Engineer: The target is a winged helix-turn-helix domain-containing protein from Bacillales: MACMTDTGHLSESAKKLLKSIEKDNLTAQEISKKVGLPLFKVRSSLREMEELDLVVKDGDKFKMAPRAKEYFG

The starting binder is this nanobody, numbered sequentially along its chain: EVQLQASGGGFVQPGGSLRLSCAASGATSGIYAMGWFRQAPGKEREFVSAIMWSTGDTHYYADSVKGRFTISRDNSKNTVYLQMNSLRAEDTATYYCAWEQESSSGELYEYWGQGTQVTVSS

Predicted complex (target, then binder):
Amino acid sequence: MACMTDTGHLSESAKKLLKSIEKDNLTAQEISKKVGLPLFKVRSSLREMEELDLVVKDGDKFKMAPRAKEYFG
Amino acid sequence: EVQLQASGGGFVQPGGSLRLSCAASGATSGIYAMGWFRQAPGKEREFVSAIMWSTGDTHYYADSVKGRFTISRDNSKNTVYLQMNSLRAEDTATYYCAWEQESSSGELYEYWGQGTQVTVSS
Repeated sequence: MACMTDTGHLSESAKKLLKSIEKDNLTAQEISKKVGLPLFKVRSSLREMEELDLVVKDGDKFKMAPRAKEYFG
Repeated sequence: EVQLQASGGGFVQPGGSLRLSCAASGATSGIYAMGWFRQAPGKEREFVSAIMWSTGDTHYYADSVKGRFTISRDNSKNTVYLQMNSLRAEDTATYYCAWEQESSSGELYEYWGQGTQVTVSS
């Protein structure tokens, strides 16, 4: 998983992405521009995070899932 | 309007090296990023590496390739390269390059090239 380290912690880019949607629901386009990551990388990361229940997709927008806050300690 | 030509794939033994290249042509203004993905049979396409054009050459690597693969670019040729060292059987996949272009309205558009096959086997 590119969004997780070998020790089960979020990567720095994954933390940055999740932080961008902490208070707002954003599209992948909006996340890419806000965080300064390539859109194709953002889309790949969101797919992985959805599989891990870290984000929830609502239409074209993504929001932080409650479980994701456990990784911001 | 952007055409991507990926090349450099082939058959190599474990521990070997290959260099992929991806040349962009056509309406290439407004580049935001270029990158590499790979897809093995029966698996989802996965991110390999990327380089940002708009933010001073920031590079990204998937953890599985970090330290073994190096992305670079040649601005004079609208070309990115992926140097793949210490290749392993699990690196076997079709490798795709991607181009992201920023429109005047700030929207990002993705273009994908044809894949090039990399096979790592003894």

Analyst: Every structure and binding outcome here comes from computation rather than experiment.

Engineer: Would Y to G at position 32 of the binder, with G to Y at 35, tighten or loosen its grip?

Analyst: Loosen it greatly, by prediction. Binder Y32 originally rests against target K33, and G35 grazes target F40. This candidate has no reliable pose, so neither substitution can be singled out.

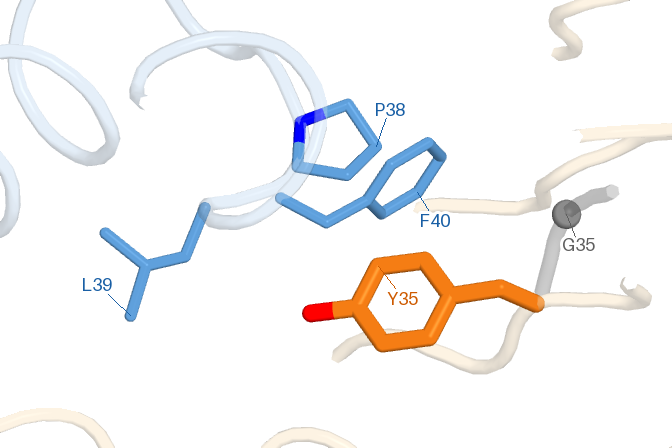
G to Y at position 35 near target P38, L39 and F40, with the old side chain gray, the new orange and target residues blue. Dashes in these pictures mark polar contacts in a single prediction; the discussion ignores those that don't recur across predictions.

Engineer: Does combining Y to F at position 32, A to T at 50, E to D at 100 and G to Y at 106 impair binding?

Analyst: Yes, predicted binding is badly impaired. In the reference, binder Y32 and G106 contact target K33, A50 meets target F40, and E100 hydrogen-bonds to the target backbone at L39 and F40. The candidate's placement is too uncertain to explain the loss.

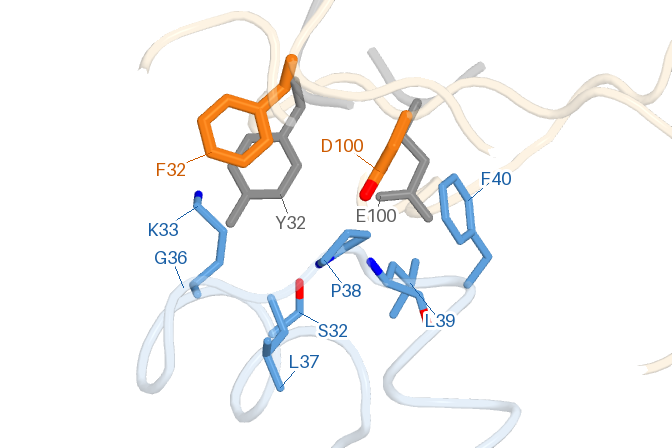
E to D at position 100 and Y to F at 32, overlaid on the reference pose near target K33 and P38 to F40.

Engineer: With only E to D at position 100, would the binder hold on more firmly?

Analyst: Yes, more firmly in the model, making this the reference. D100 keeps both backbone hydrogen bonds, and its shorter side chain may seat the carboxylate more comfortably. Binder A33 gains contact with target F40, while binder E110 loses its bond to that residue's backbone.

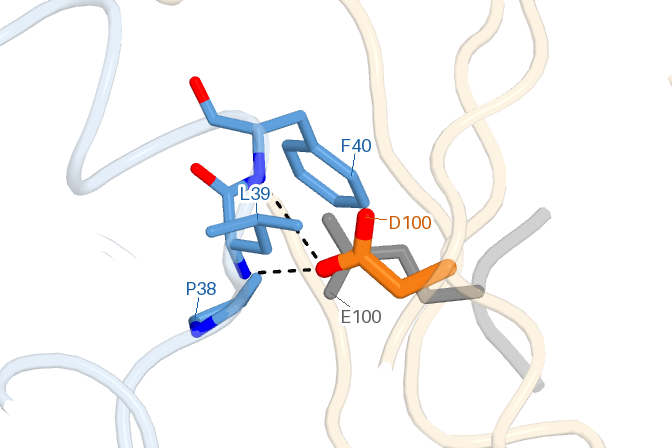
E to D at position 100, beside target P38, L39 and F40.

Engineer: In which direction do M to E at position 52 and D to N at 100 push binding?

Analyst: Downward, by prediction. Binder residue 52 keeps target P38 but loses L37, and binder Y32 and Y60 lose contacts too. N100 retains the backbone bonds, though a neutral amide may accept them more weakly. Either substitution could be responsible.

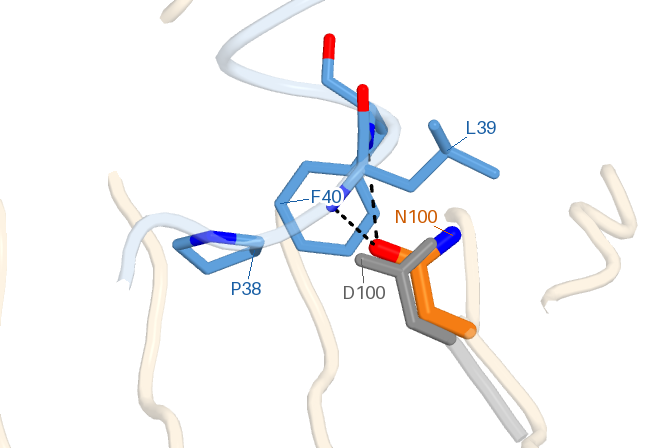
D to N at position 100, beside target P38, L39 and F40.

Engineer: What happens with A to M at position 98 and E to I at 110?

Analyst: Predicted binding falls sharply. Both new residues touch target F40, but I110 cannot keep the salt bridge to target R43, and binder Y60 leaves target K41. Methionine may also crowd F40; the effects aren't separated.

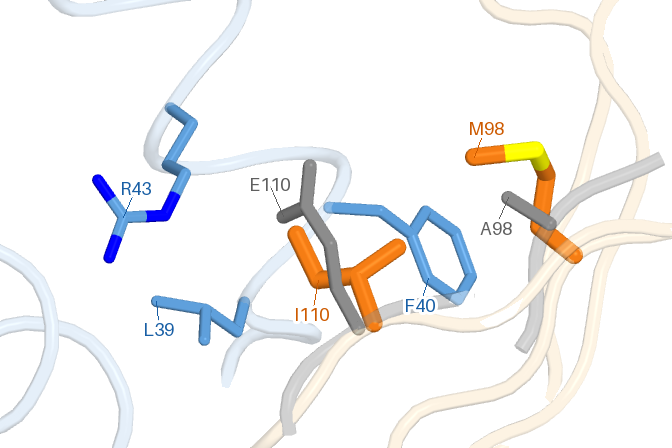
E to I at position 110 and A to M at 98, with target L39, F40 and R43.

Engineer: Tell me whether W to V at position 99, with L to K at 108, affects binding.

Analyst: It seems to: modelled binding improves, and both enter the reference. Binder K108 keeps the backbone bond to target Q29 and contact with L39, trading contact with target K33 for a hydrogen bond to S32. Lysine's long stem and polar tip may suit that spot. Binder residue 99 only brushes target F40 either way, but could contribute indirectly.

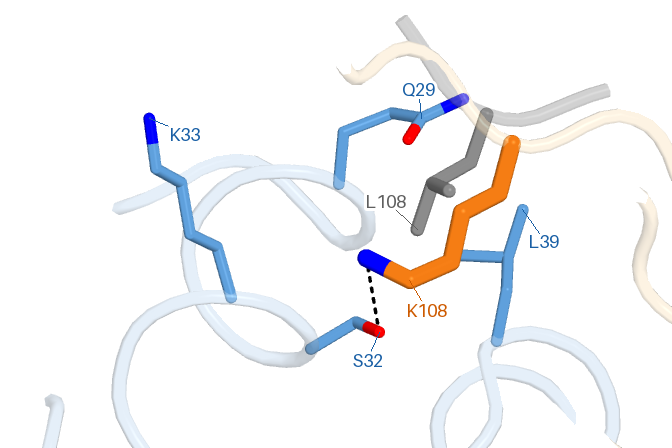
L to K at position 108, among target Q29, S32, K33 and L39.

Engineer: Would Y to F at position 32 alone tighten or loosen the grip?

Analyst: Loosen it, the prediction says. Both rings lie against target P38, so the contacts don't explain why the hydroxyl matters.

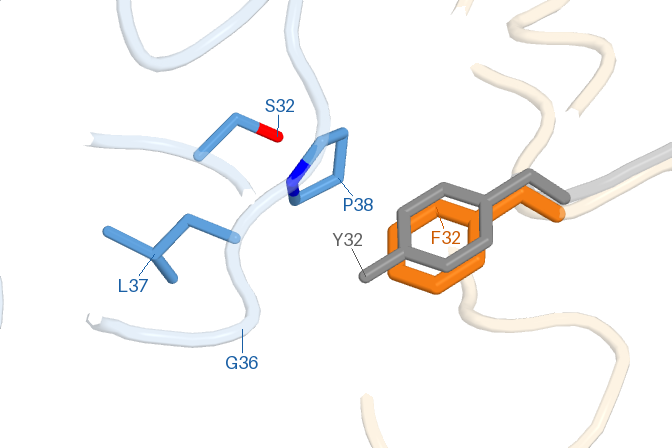
Y to F at position 32, near target S32, G36, L37 and P38.

Engineer: Does A to K at position 33 impair binding?

Analyst: Yes, severely in the model, leaving no dependable pose. Binder A33 sits against target P38 and F40, where a long, charged side chain probably cannot fit.

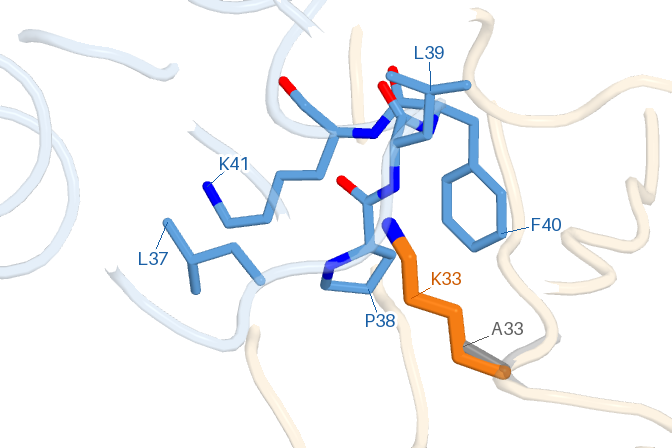
A to K at position 33, overlaid on the reference pose beside target L37 to K41.

Engineer: Given A to L at position 98, D to P at 100, E to Y at 107 and E to R at 110, would the binder hold more firmly?

Analyst: No, far less firmly by prediction, and its placement is unresolved. In the reference, these positions reach target Q29, P38 to F40, and R43. Proline cannot reproduce aspartate's hydrogen bonds, and arginine might repel target R43, but any of the four could contribute.

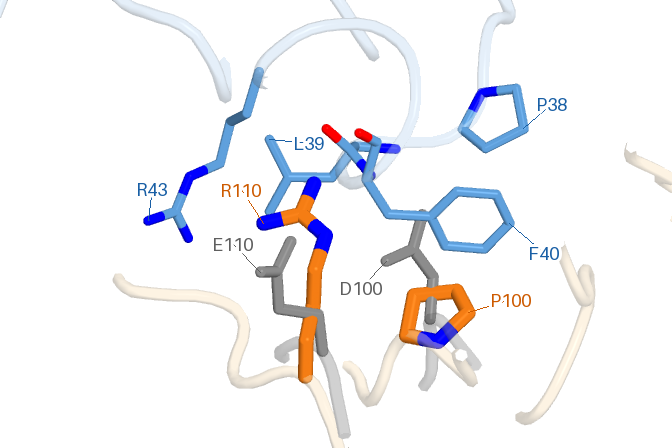
E to R at position 110 and D to P at 100, overlaid on the reference pose near target P38, L39, F40 and R43.

Engineer: In which direction does D to N at position 100, by itself, push binding?

Analyst: Steeply downward in the prediction. Binder D100 bonds to the target backbone at L39 and F40, whereas this candidate has no trustworthy pose. Asparagine keeps those bonds in the earlier pairing, so context matters, but both results suggest the negative charge helps.

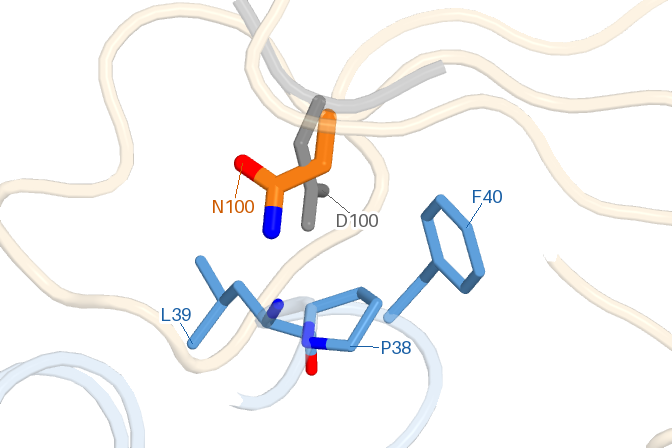
D to N at position 100, overlaid on the reference pose beside target P38, L39 and F40.

Engineer: What happens with E to H at position 107 and E to T at 110?

Analyst: Predicted binding likely stays put, and the reference stands. Binder H107 leans on target Q29 instead of hydrogen-bonding to it. T110 keeps target F40 but gives up the R43 salt bridge. That bridge may be dispensable, or offset by new contacts from binder Y32, R45 and M52.

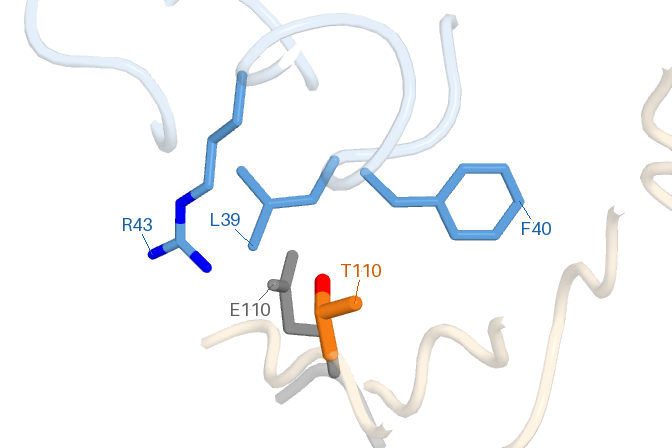
E to T at position 110, with target L39, F40 and R43.

Engineer: Tell me whether M to F at position 52, with D to G at 100, affects binding.

Analyst: It seems to: computed binding weakens greatly, with no credible pose. Both original residues touch target P38. Glycine removes the carboxylate that holds the target backbone, a plausible cause, though the rigid phenylalanine could also interfere.

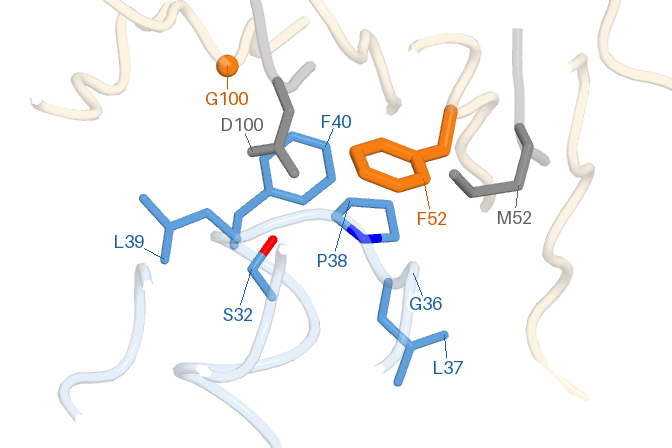
M to F at position 52 and D to G at 100, near target S32 and G36 to F40.

Engineer: Would Y to W at position 32 tighten or loosen the grip?

Analyst: Loosen it considerably, as modelled. Binder W32 reaches target L37 as well as P38, but binder K108 loses its hydrogen bond to target S32. The larger ring may disturb the neighboring fit.

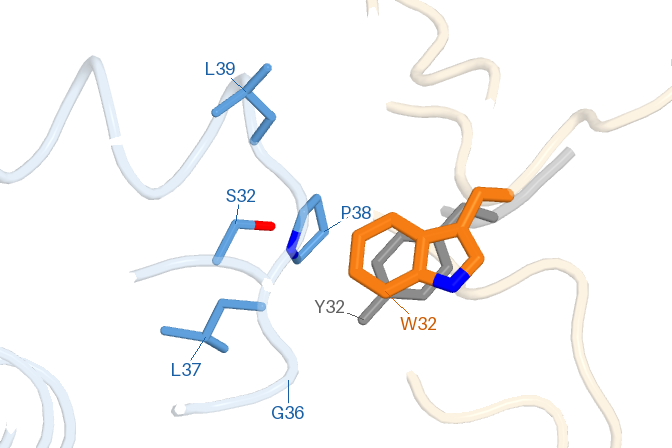
Y to W at position 32, near target S32 and G36 to L39.

Engineer: Does A to P at position 33 impair binding?

Analyst: Yes, a large loss is predicted. Alanine nestles against target P38 and F40, while proline yields no reliable placement. Its ring may crowd them or distort the binder's backbone.

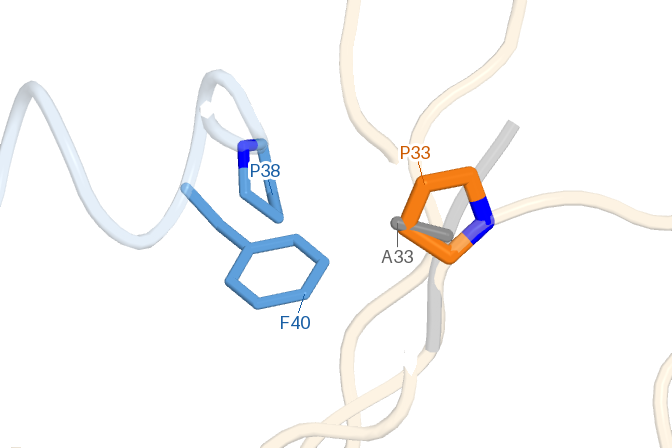
A to P at position 33, beside target P38 and F40.

Engineer: With G to V at position 35, V to D at 99, G to L at 106 and K to Q at 108, would the hold be firmer?

Analyst: No, it is expected to be much weaker. In the reference, binder K108 contacts target Q29, S32 and L39, while the other three only skim the target. Added bulk or charge might upset the binder's shape, but without a dependable pose the cause stays open.

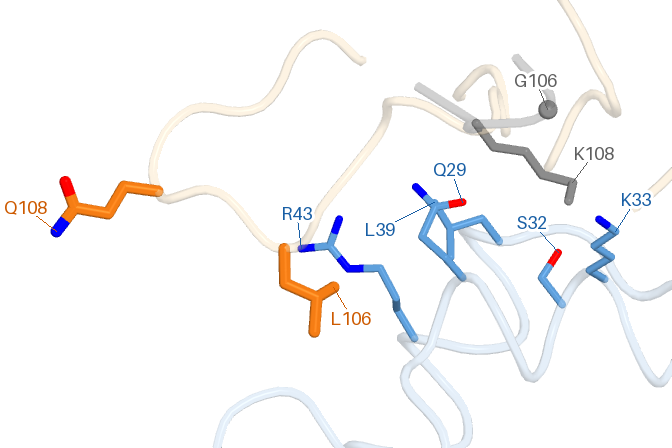
K to Q at position 108 and G to L at 106, overlaid on the reference pose near target Q29, S32, K33, L39 and R43.

Engineer: In which direction do S to E at position 54, E to H at 107, Y to T at 109 and E to T at 110 push binding?

Analyst: Upward, by prediction, and all four are kept. Binder H107 both touches and hydrogen-bonds to target Q29, while T110 retains target F40 without the R43 bridge. Those two substitutions are roughly neutral as a pair, which suggests E54 or T109 contributes. Neither touches the target consistently, so contacts don't show how.

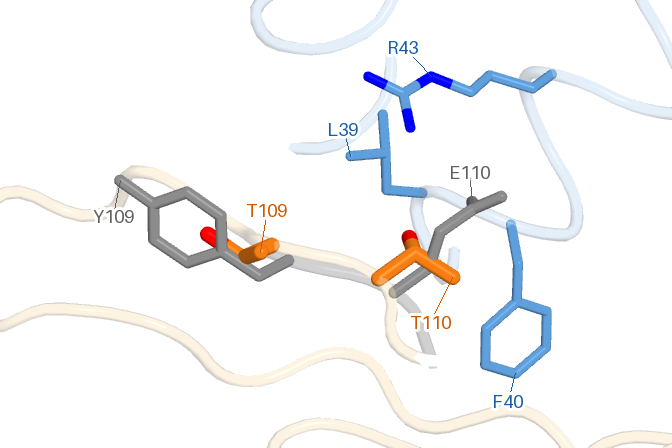
E to T at position 110 and Y to T at 109, with target L39, F40 and R43.

Engineer: Which design is best overall?

Analyst: That candidate, with a confidently modelled interface and predicted binding far better than the start. It carries E54, V99, D100, H107, K108, T109 and T110: EVQLQASGGGFVQPGGSLRLSCAASGATSGIYAMGWFRQAPGKEREFVSAIMWETGDTHYYADSVKGRFTISRDNSKNTVYLQMNSLRAEDTATYYCAVDQESSSGHKTTYWGQGTQVTVSS

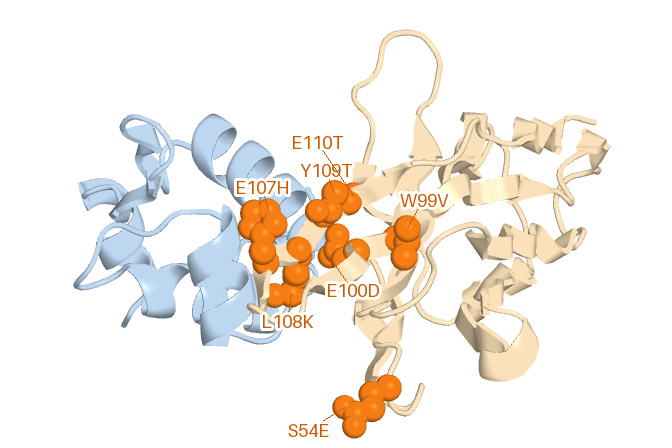
The final complex, with the target pale blue, the binder pale orange and side chains that differ from the start as orange spheres.

Engineer: What does this target want from a binder?

Analyst: The predictions favor a close fit around target P38, L39 and F40. On the binder, that means aspartate at 100 for the backbone hydrogen bonds, a small alanine at 33 and tyrosine at 32. Binder F37, A50 and A98 give target F40 nonpolar surroundings, though none is tested alone. H107 and K108 offer hydrogen bonds to target Q29 and S32, and threonine suffices at 110, all on evidence from combined substitutions.

The predictions argue against removing the charge at 100, placing lysine or proline at 33, or swapping the tyrosine at 32 for phenylalanine or tryptophan.